Researcher: The target is a stress responsive a/b barrel domain-containing protein from Sarcocystidae.

Target sequence: MAYGLRHIVCFKFKPATPAELLEQFIQDGRQLKALIPELDFFIDMRTSVTEDRTKGFSHFLYSEFHGKDQLQVYAEHPKHKEFVAKFKPHFEDVMAFDLPM

Starting nanobody: QVQLVESGGGMVQPGGSLRLSCAASGFTFSKYSMSWVRRAPGKGPEWVSTIIYIKNIKSYADSVKGRFTISRDNAKNTLYLQMNSLKPEDTALYYCARDDYDGVWSTYDHWGQGTQVTVSS

Folding the sequences together gives this model.
């Protein structure tokens, strides 16, 4: 069954952020699916292969949910909160988009 | 002004039960997800349970699953935690917290003073 909502988050990291932490961000983001087994969703974490028009937003979370209520379950999940708490101090800026399927 | 006031703590023997309450005021209670968080002596905060205001979806820490039940009564602006089969490791100061979801992530923006639960022989 297709999901009903695409949730896309673009991350700009502070310039001093260590490369090791950026790699951990990708790995931890991808692990959220396994850490939230009670929720049916898709998640992937990627970097931009081009830089010209990114304005420094180098990392993307791409995810799909059945609806806005399921996105909120994800966002309020304690494993998601732990993930955010670990990396949010290193964000310079974040933007997010929610698109119908 | 947002206020959260916990009650119902006390001393209980292992295997016993307690029901915690959190009286909420100063906001539209039914529009907010709510959590219980506990702090054992000498330890940092540990998440216990969350009830999400949409469809009252409930989640629990592994350490309390099957023993604790979160619930709410929106007509009374009250959050509850039923704690059964209590163990000495459940000894902690239990806080009610309001979840604030901004469309991307959630934080705890208001806390009560806590209610003490002590489980000992």
């Amino acid at each position: 069954m297709a999901y009903g909502l695409r949730h896309i988050v673009c991350f700009k990291f502070k310039p001093a952020t260590p490369a090791e932490l950026l790699e951990q961000f990708i790995q931890d983001g991808r692990q959220l699916k396994a850490l939230i087994p009670e929720l049916d969703f898709f998640i992937d974490m990627r970097t931009s292969v081009t830089e010209d028009r990114t304005k420094g937003f180098s990392h993307f979370l791409y995810s799909e949910f059945h609806g806005k209520d399921q996105l909120q379950v994800y966002a309020e999940h304690p494993k998601h909160k732990e993930f955010v708490a670990k990396f949010k101090p290193h964000f310079e800026d974040v933007m997010a988009f929610d698109l119908p399927m | 002004q947002v206020q959260l006031v916990e009650s119902g703590g006390g001393m209980v023997q292992p295997g016993g039960s307690l029901r915690l309450s959190c009286a909420a005021s100063g906001f539209t209670f039914s529009k907010y997800s709510m959590s219980w968080v506990r702090r054992a002596p000498g330890k940092g905060p540990e998440w216990v349970s969350t009830i999400i205001y949409i469809k009252n979806i409930k989640s629990y820490a592994d350490s309390v699953k099957g023993r604790f039940t979160i619930s709410r009564d929106n007509a009374k602006n009250t959050l509850y935690l039923q704690m059964n089969s209590l163990k000495p490791e459940d000894t902690a100061l239990y806080y009610c917290a309001r979840d604030d979801y901004d469309g991307v992530w959630s934080t705890y923006d208001h806390w009560g003073q806590g209610t003490q639960v002590t489980v000992s022989s």

Modeller: All structures and outcomes here come from computational predictions of the interface, not from measurements.

Researcher: Numbering sequentially along each chain, what does Y108E do in the binder's CDR3 loop?

Modeller: Tyr108 only grazes the target's Lys81. Predicted binding is about the same after the change, so the starting design remains the baseline. Glu108 forms a salt bridge with Lys81, which may only repay the cost of stripping water from the charges.

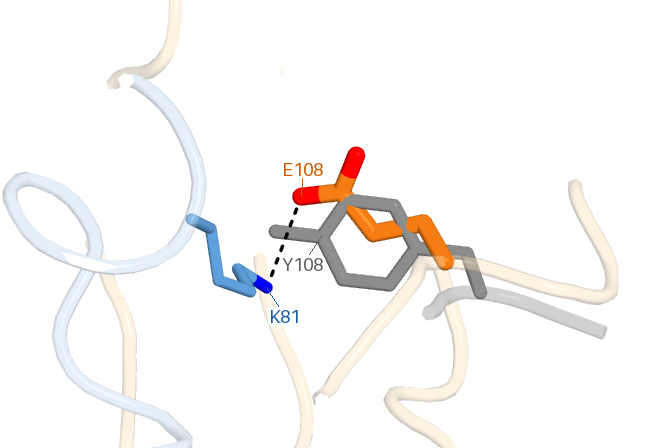
Y108E is shown beside target Lys81, with the old side chain gray, the new one orange and target residues blue. These views use one predicted model apiece and draw its polar contacts as dashes; the text follows the consensus of the predictions, so the two can differ.

Researcher: What about Y101D, also in CDR3?

Modeller: Tyr101 rests against target Gln72, Ala75 and Glu76. The mutant underperforms in silico and is dropped. It has no reliably modelled pose, but aspartate plausibly loses the ring's packing and repels Glu76.

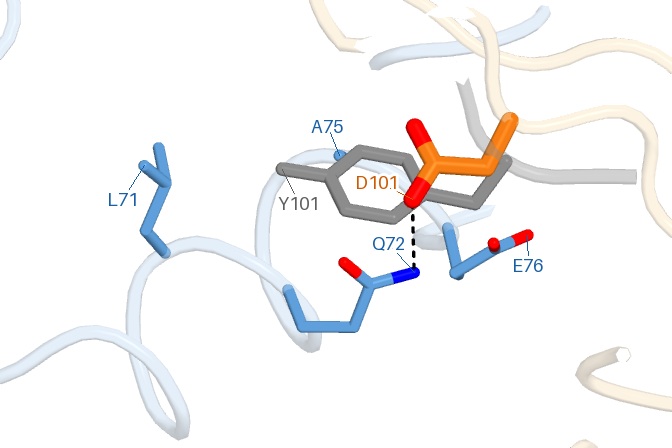
Y101D is shown with target Gln72, Ala75 and Glu76.

Researcher: And T107E in that loop?

Modeller: Thr107 has no consistent contact with the target. The change is predicted to strengthen binding and enters the baseline. Glu107 forms a salt bridge with target Lys88, probably putting an idle position to use.

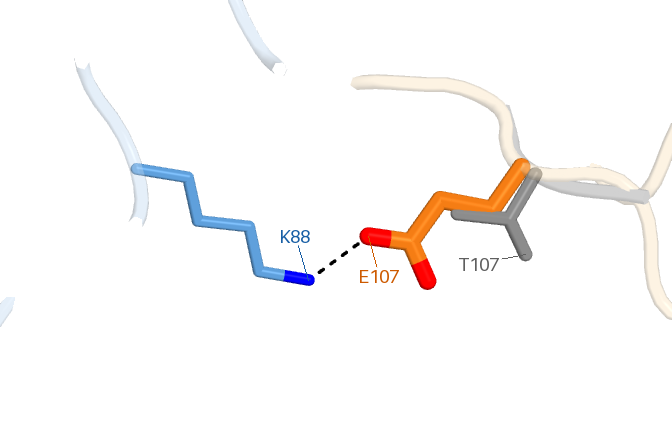
T107E is shown with target Lys88.

Researcher: What happens next door with S106G?

Modeller: Ser106 sits against target Glu76. This mutant is a far poorer predicted binder, so serine stays. No dependable pose emerges; glycine may remove a close contact while making CDR3 too flexible.

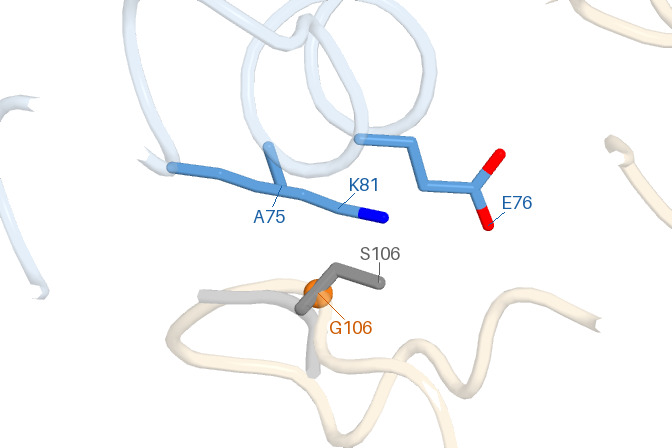
S106G is shown with target Ala75, Glu76 and Lys81.

Researcher: How does Y101H fare?

Modeller: It replaces the ring lying on target Gln72, Ala75 and Glu76 with a smaller one. That is predicted to weaken binding and is not kept. His101 only brushes Gln72 and Glu76, suggesting it covers the patch too poorly. Binder Thr50 gains contact with target Pro78, while binder Asp99 comes near the like-charged Glu76.

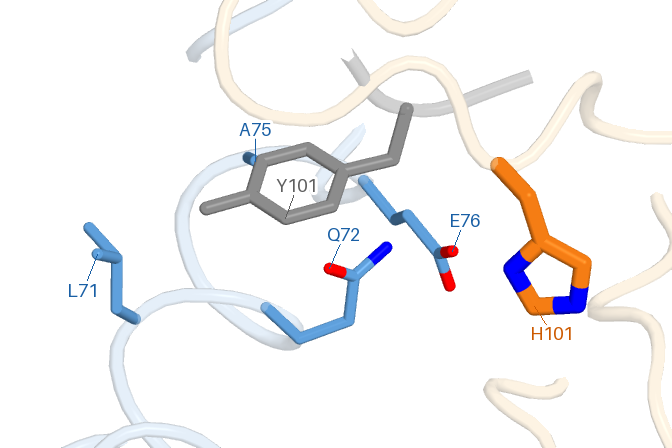
Y101H is shown with target Gln72, Ala75 and Glu76.

Researcher: And S106N?

Modeller: This enlarges the CDR3 serine that touches target Glu76. The mutant underperforms greatly in silico and is discarded. Its pose is uncertain, but with glycine also disfavored, I infer a snug site suited to serine's size.

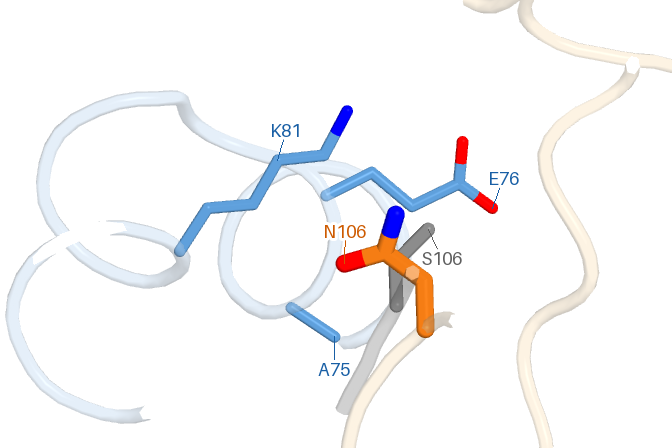
S106N is shown with target Ala75, Glu76 and Lys81.

Researcher: What does E107Y do?

Modeller: The baseline's Glu107 pairs with target Lys88. Tyrosine is predicted to weaken binding sharply, so glutamate stays. There is no trustworthy pose to inspect, though losing the charge and adding a bulky ring could both matter.

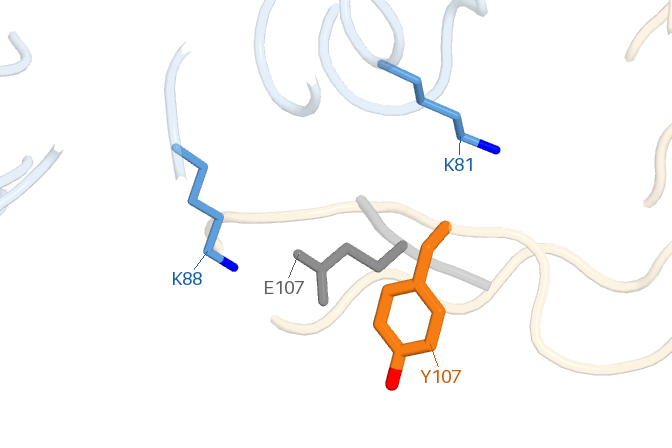
E107Y is shown with target Lys81 and Lys88.

Researcher: What about W105G in CDR3?

Modeller: Trp105 nestles against target Val84, Lys88, Phe91 and Val94. The mutant is a much poorer predicted binder and is set aside. Its placement is unresolved, probably because glycine offers nothing to this largely hydrophobic patch.

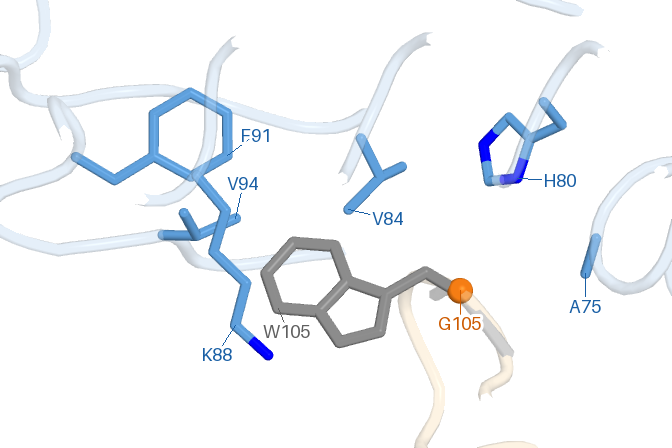
W105G is shown with target Val84, Lys88, Phe91 and Val94.

Researcher: Over in CDR2, how does S59Q fare?

Modeller: Ser59 lightly touches target Pro78. The mutant outperforms the baseline in silico and replaces it. Gln59 skims target Val73, Glu76, His77 and Pro78. Binder Ile52 gains packing against target Gln72, and binder Lys55 a salt bridge with target Asp69, although binder Asp99 nears Glu76. The longer side chain may help settle CDR2 against the surface.

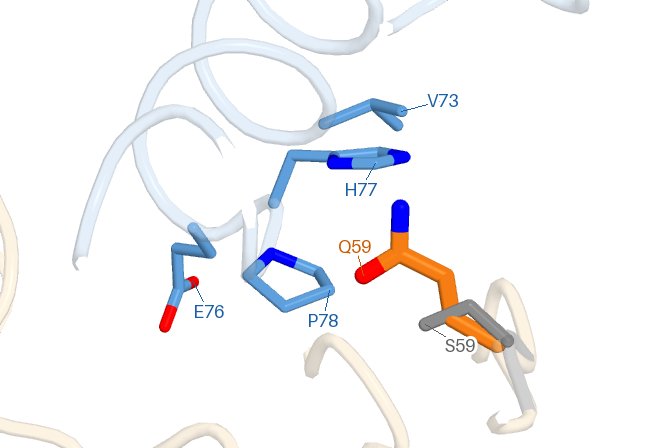
S59Q is shown with target Val73, Glu76, His77 and Pro78, with the old binder overlaid on the new pose.

Researcher: And W105E?

Modeller: Trp105 still covers target Val84, Lys88, Phe91 and Val94. The change is predicted to weaken binding greatly and is rejected. Glu105 touches Val84 and forms a salt bridge with Lys88, but loses Phe91 and Val94, and several other contacts shift. A charge pair apparently cannot replace aromatic packing here.

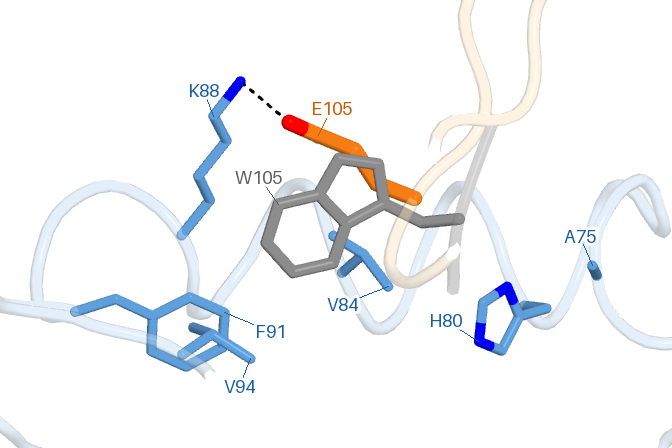
W105E is shown with target Val84, Lys88, Phe91 and Val94.

Researcher: What does I54Y do in CDR2?

Modeller: Ile54 leans on target Asp69 and Gln72. The mutant is a comparable predicted binder, so the baseline stands. Tyr54 keeps only Asp69, and binder Tyr53 also loses Gln72, suggesting that this stretch tolerates some rearrangement.

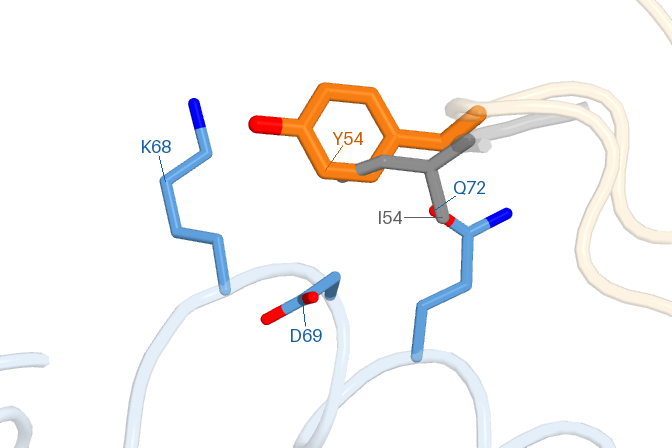
I54Y is shown with target Lys68, Asp69 and Gln72.

Researcher: Back in CDR3, what about Y101Q?

Modeller: A flexible amide replaces the ring against target Gln72, Ala75 and Glu76. The mutant underperforms by a wide margin in silico and is dropped. Gln101 holds no stable contact, which likely explains much of the loss. Among other shifts, binder Ser106 trades its hydrogen bond to Glu76 for a backbone hydrogen bond with target Lys81.

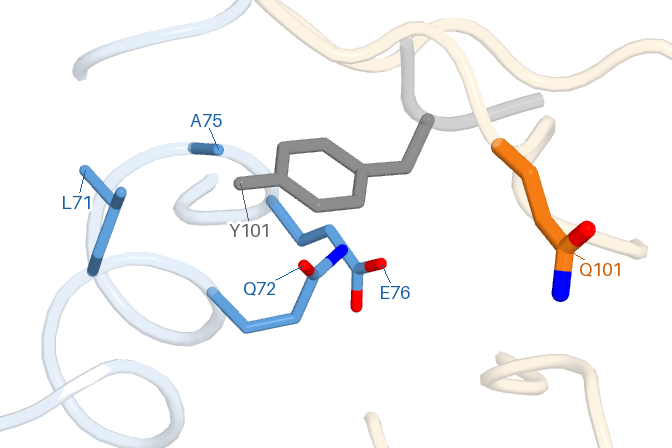
Y101Q is shown with target Gln72, Ala75 and Glu76.

Researcher: And V104N in the same loop?

Modeller: Val104 contacts target Val9, on a strand. Asparagine makes a far poorer predicted binder, so valine stays. Asn104 merely grazes target Ala75, His80 and Ala96, and binder Ser106 loses its hydrogen bond to target Glu76. A polar amide probably suits Val9 poorly.

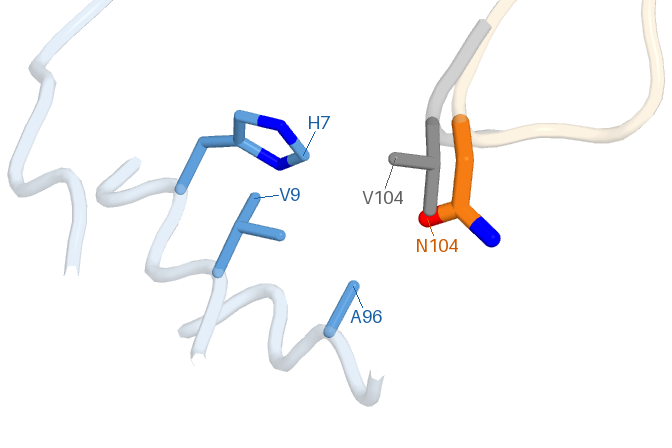
V104N is shown with target His7, Val9 and Ala96.

Researcher: How does Y101T compare?

Modeller: Again the change removes the tyrosine spanning target Gln72, Ala75 and Glu76. It is predicted to weaken binding and is not adopted. Thr101 hydrogen-bonds to Gln72 and Glu76, while binder Ser106 loses its own bond to Glu76. Together with the other replacements, this suggests that the broad ring matters more than polar contacts.

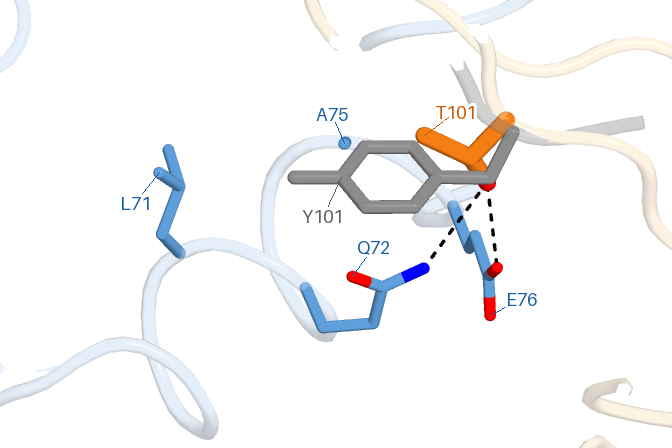
Y101T is shown with target Gln72, Ala75 and Glu76.

Researcher: What about W105F?

Modeller: Trp105 lies on target Val84, Lys88, Phe91 and Val94. The mutant performs about equally in silico, and the baseline keeps tryptophan. Phe105 reaches the same residues, so a smaller aromatic seems sufficient. The hydrogen bond from binder Ser106 to target Glu76 disappears here too, so its loss alone probably does not explain the earlier declines.

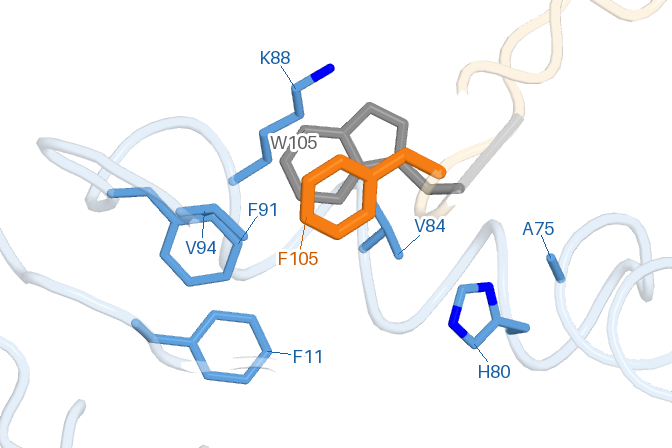
W105F is shown with target Val84, Lys88, Phe91 and Val94.

Researcher: And Y53Q in CDR2?

Modeller: Tyr53 presses against target Gln72. The mutant is a better predicted binder and becomes the baseline. Gln53 scarcely reaches Gln72, but binder Ile54 gains contact with target Lys68, and binder Ile57 with target Asp69. Removing the ring may let these neighbors sit closer.

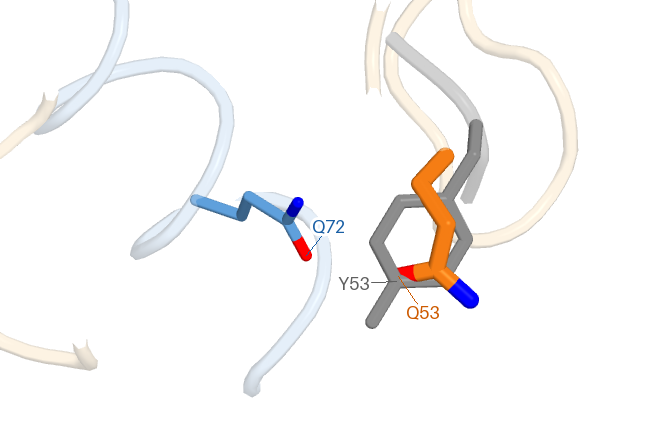
Y53Q is shown with target Gln72.

Researcher: Which design comes out best overall?

Modeller: The one carrying T107E, S59Q and Y53Q. It is a far better predicted binder than the start, with a confidently modelled interface.

Final nanobody: QVQLVESGGGMVQPGGSLRLSCAASGFTFSKYSMSWVRRAPGKGPEWVSTIIQIKNIKQYADSVKGRFTISRDNAKNTLYLQMNSLKPEDTALYYCARDDYDGVWSEYDHWGQGTQVTVSS

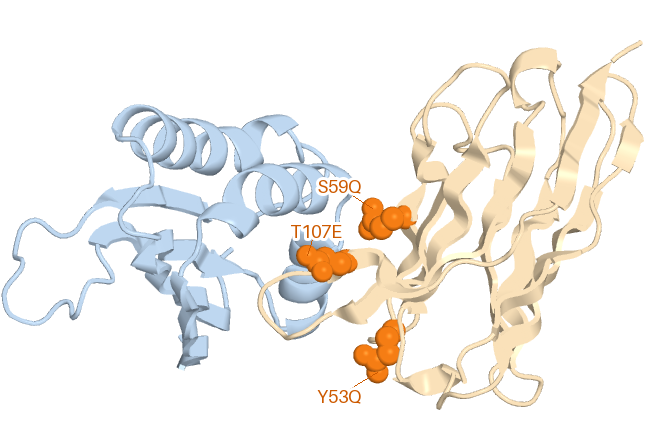
The whole final complex is shown with the target pale blue, the binder pale orange and the Y53Q, S59Q and T107E side chains as orange spheres.

Researcher: So what does this target want from a binder?

Modeller: The predictions favor a CDR3 that combines packing with well-placed charge. That means tryptophan or phenylalanine at binder position 105 for the patch around target Val84, Phe91 and Val94, and Tyr101 across target Gln72, Ala75 and Glu76. They also favor nonpolar Val104 against target Val9, small Ser106 beside target Glu76, and acidic Glu107 facing target Lys88.

In the binder's CDR2, they favor glutamine at 53 and 59, apparently because the nearby isoleucines and Lys55 then fit better against the target's helical surface. Binder positions 54 and 108 tolerate the replacements tried.

They argue against smaller polar residues at 101, glycine or glutamate at 105, asparagine at 104, glycine or asparagine at 106, and tyrosine at 107. A new salt bridge is no guarantee: it is predicted to help at 107, makes little difference at 108, and does not make up for the lost ring at 105.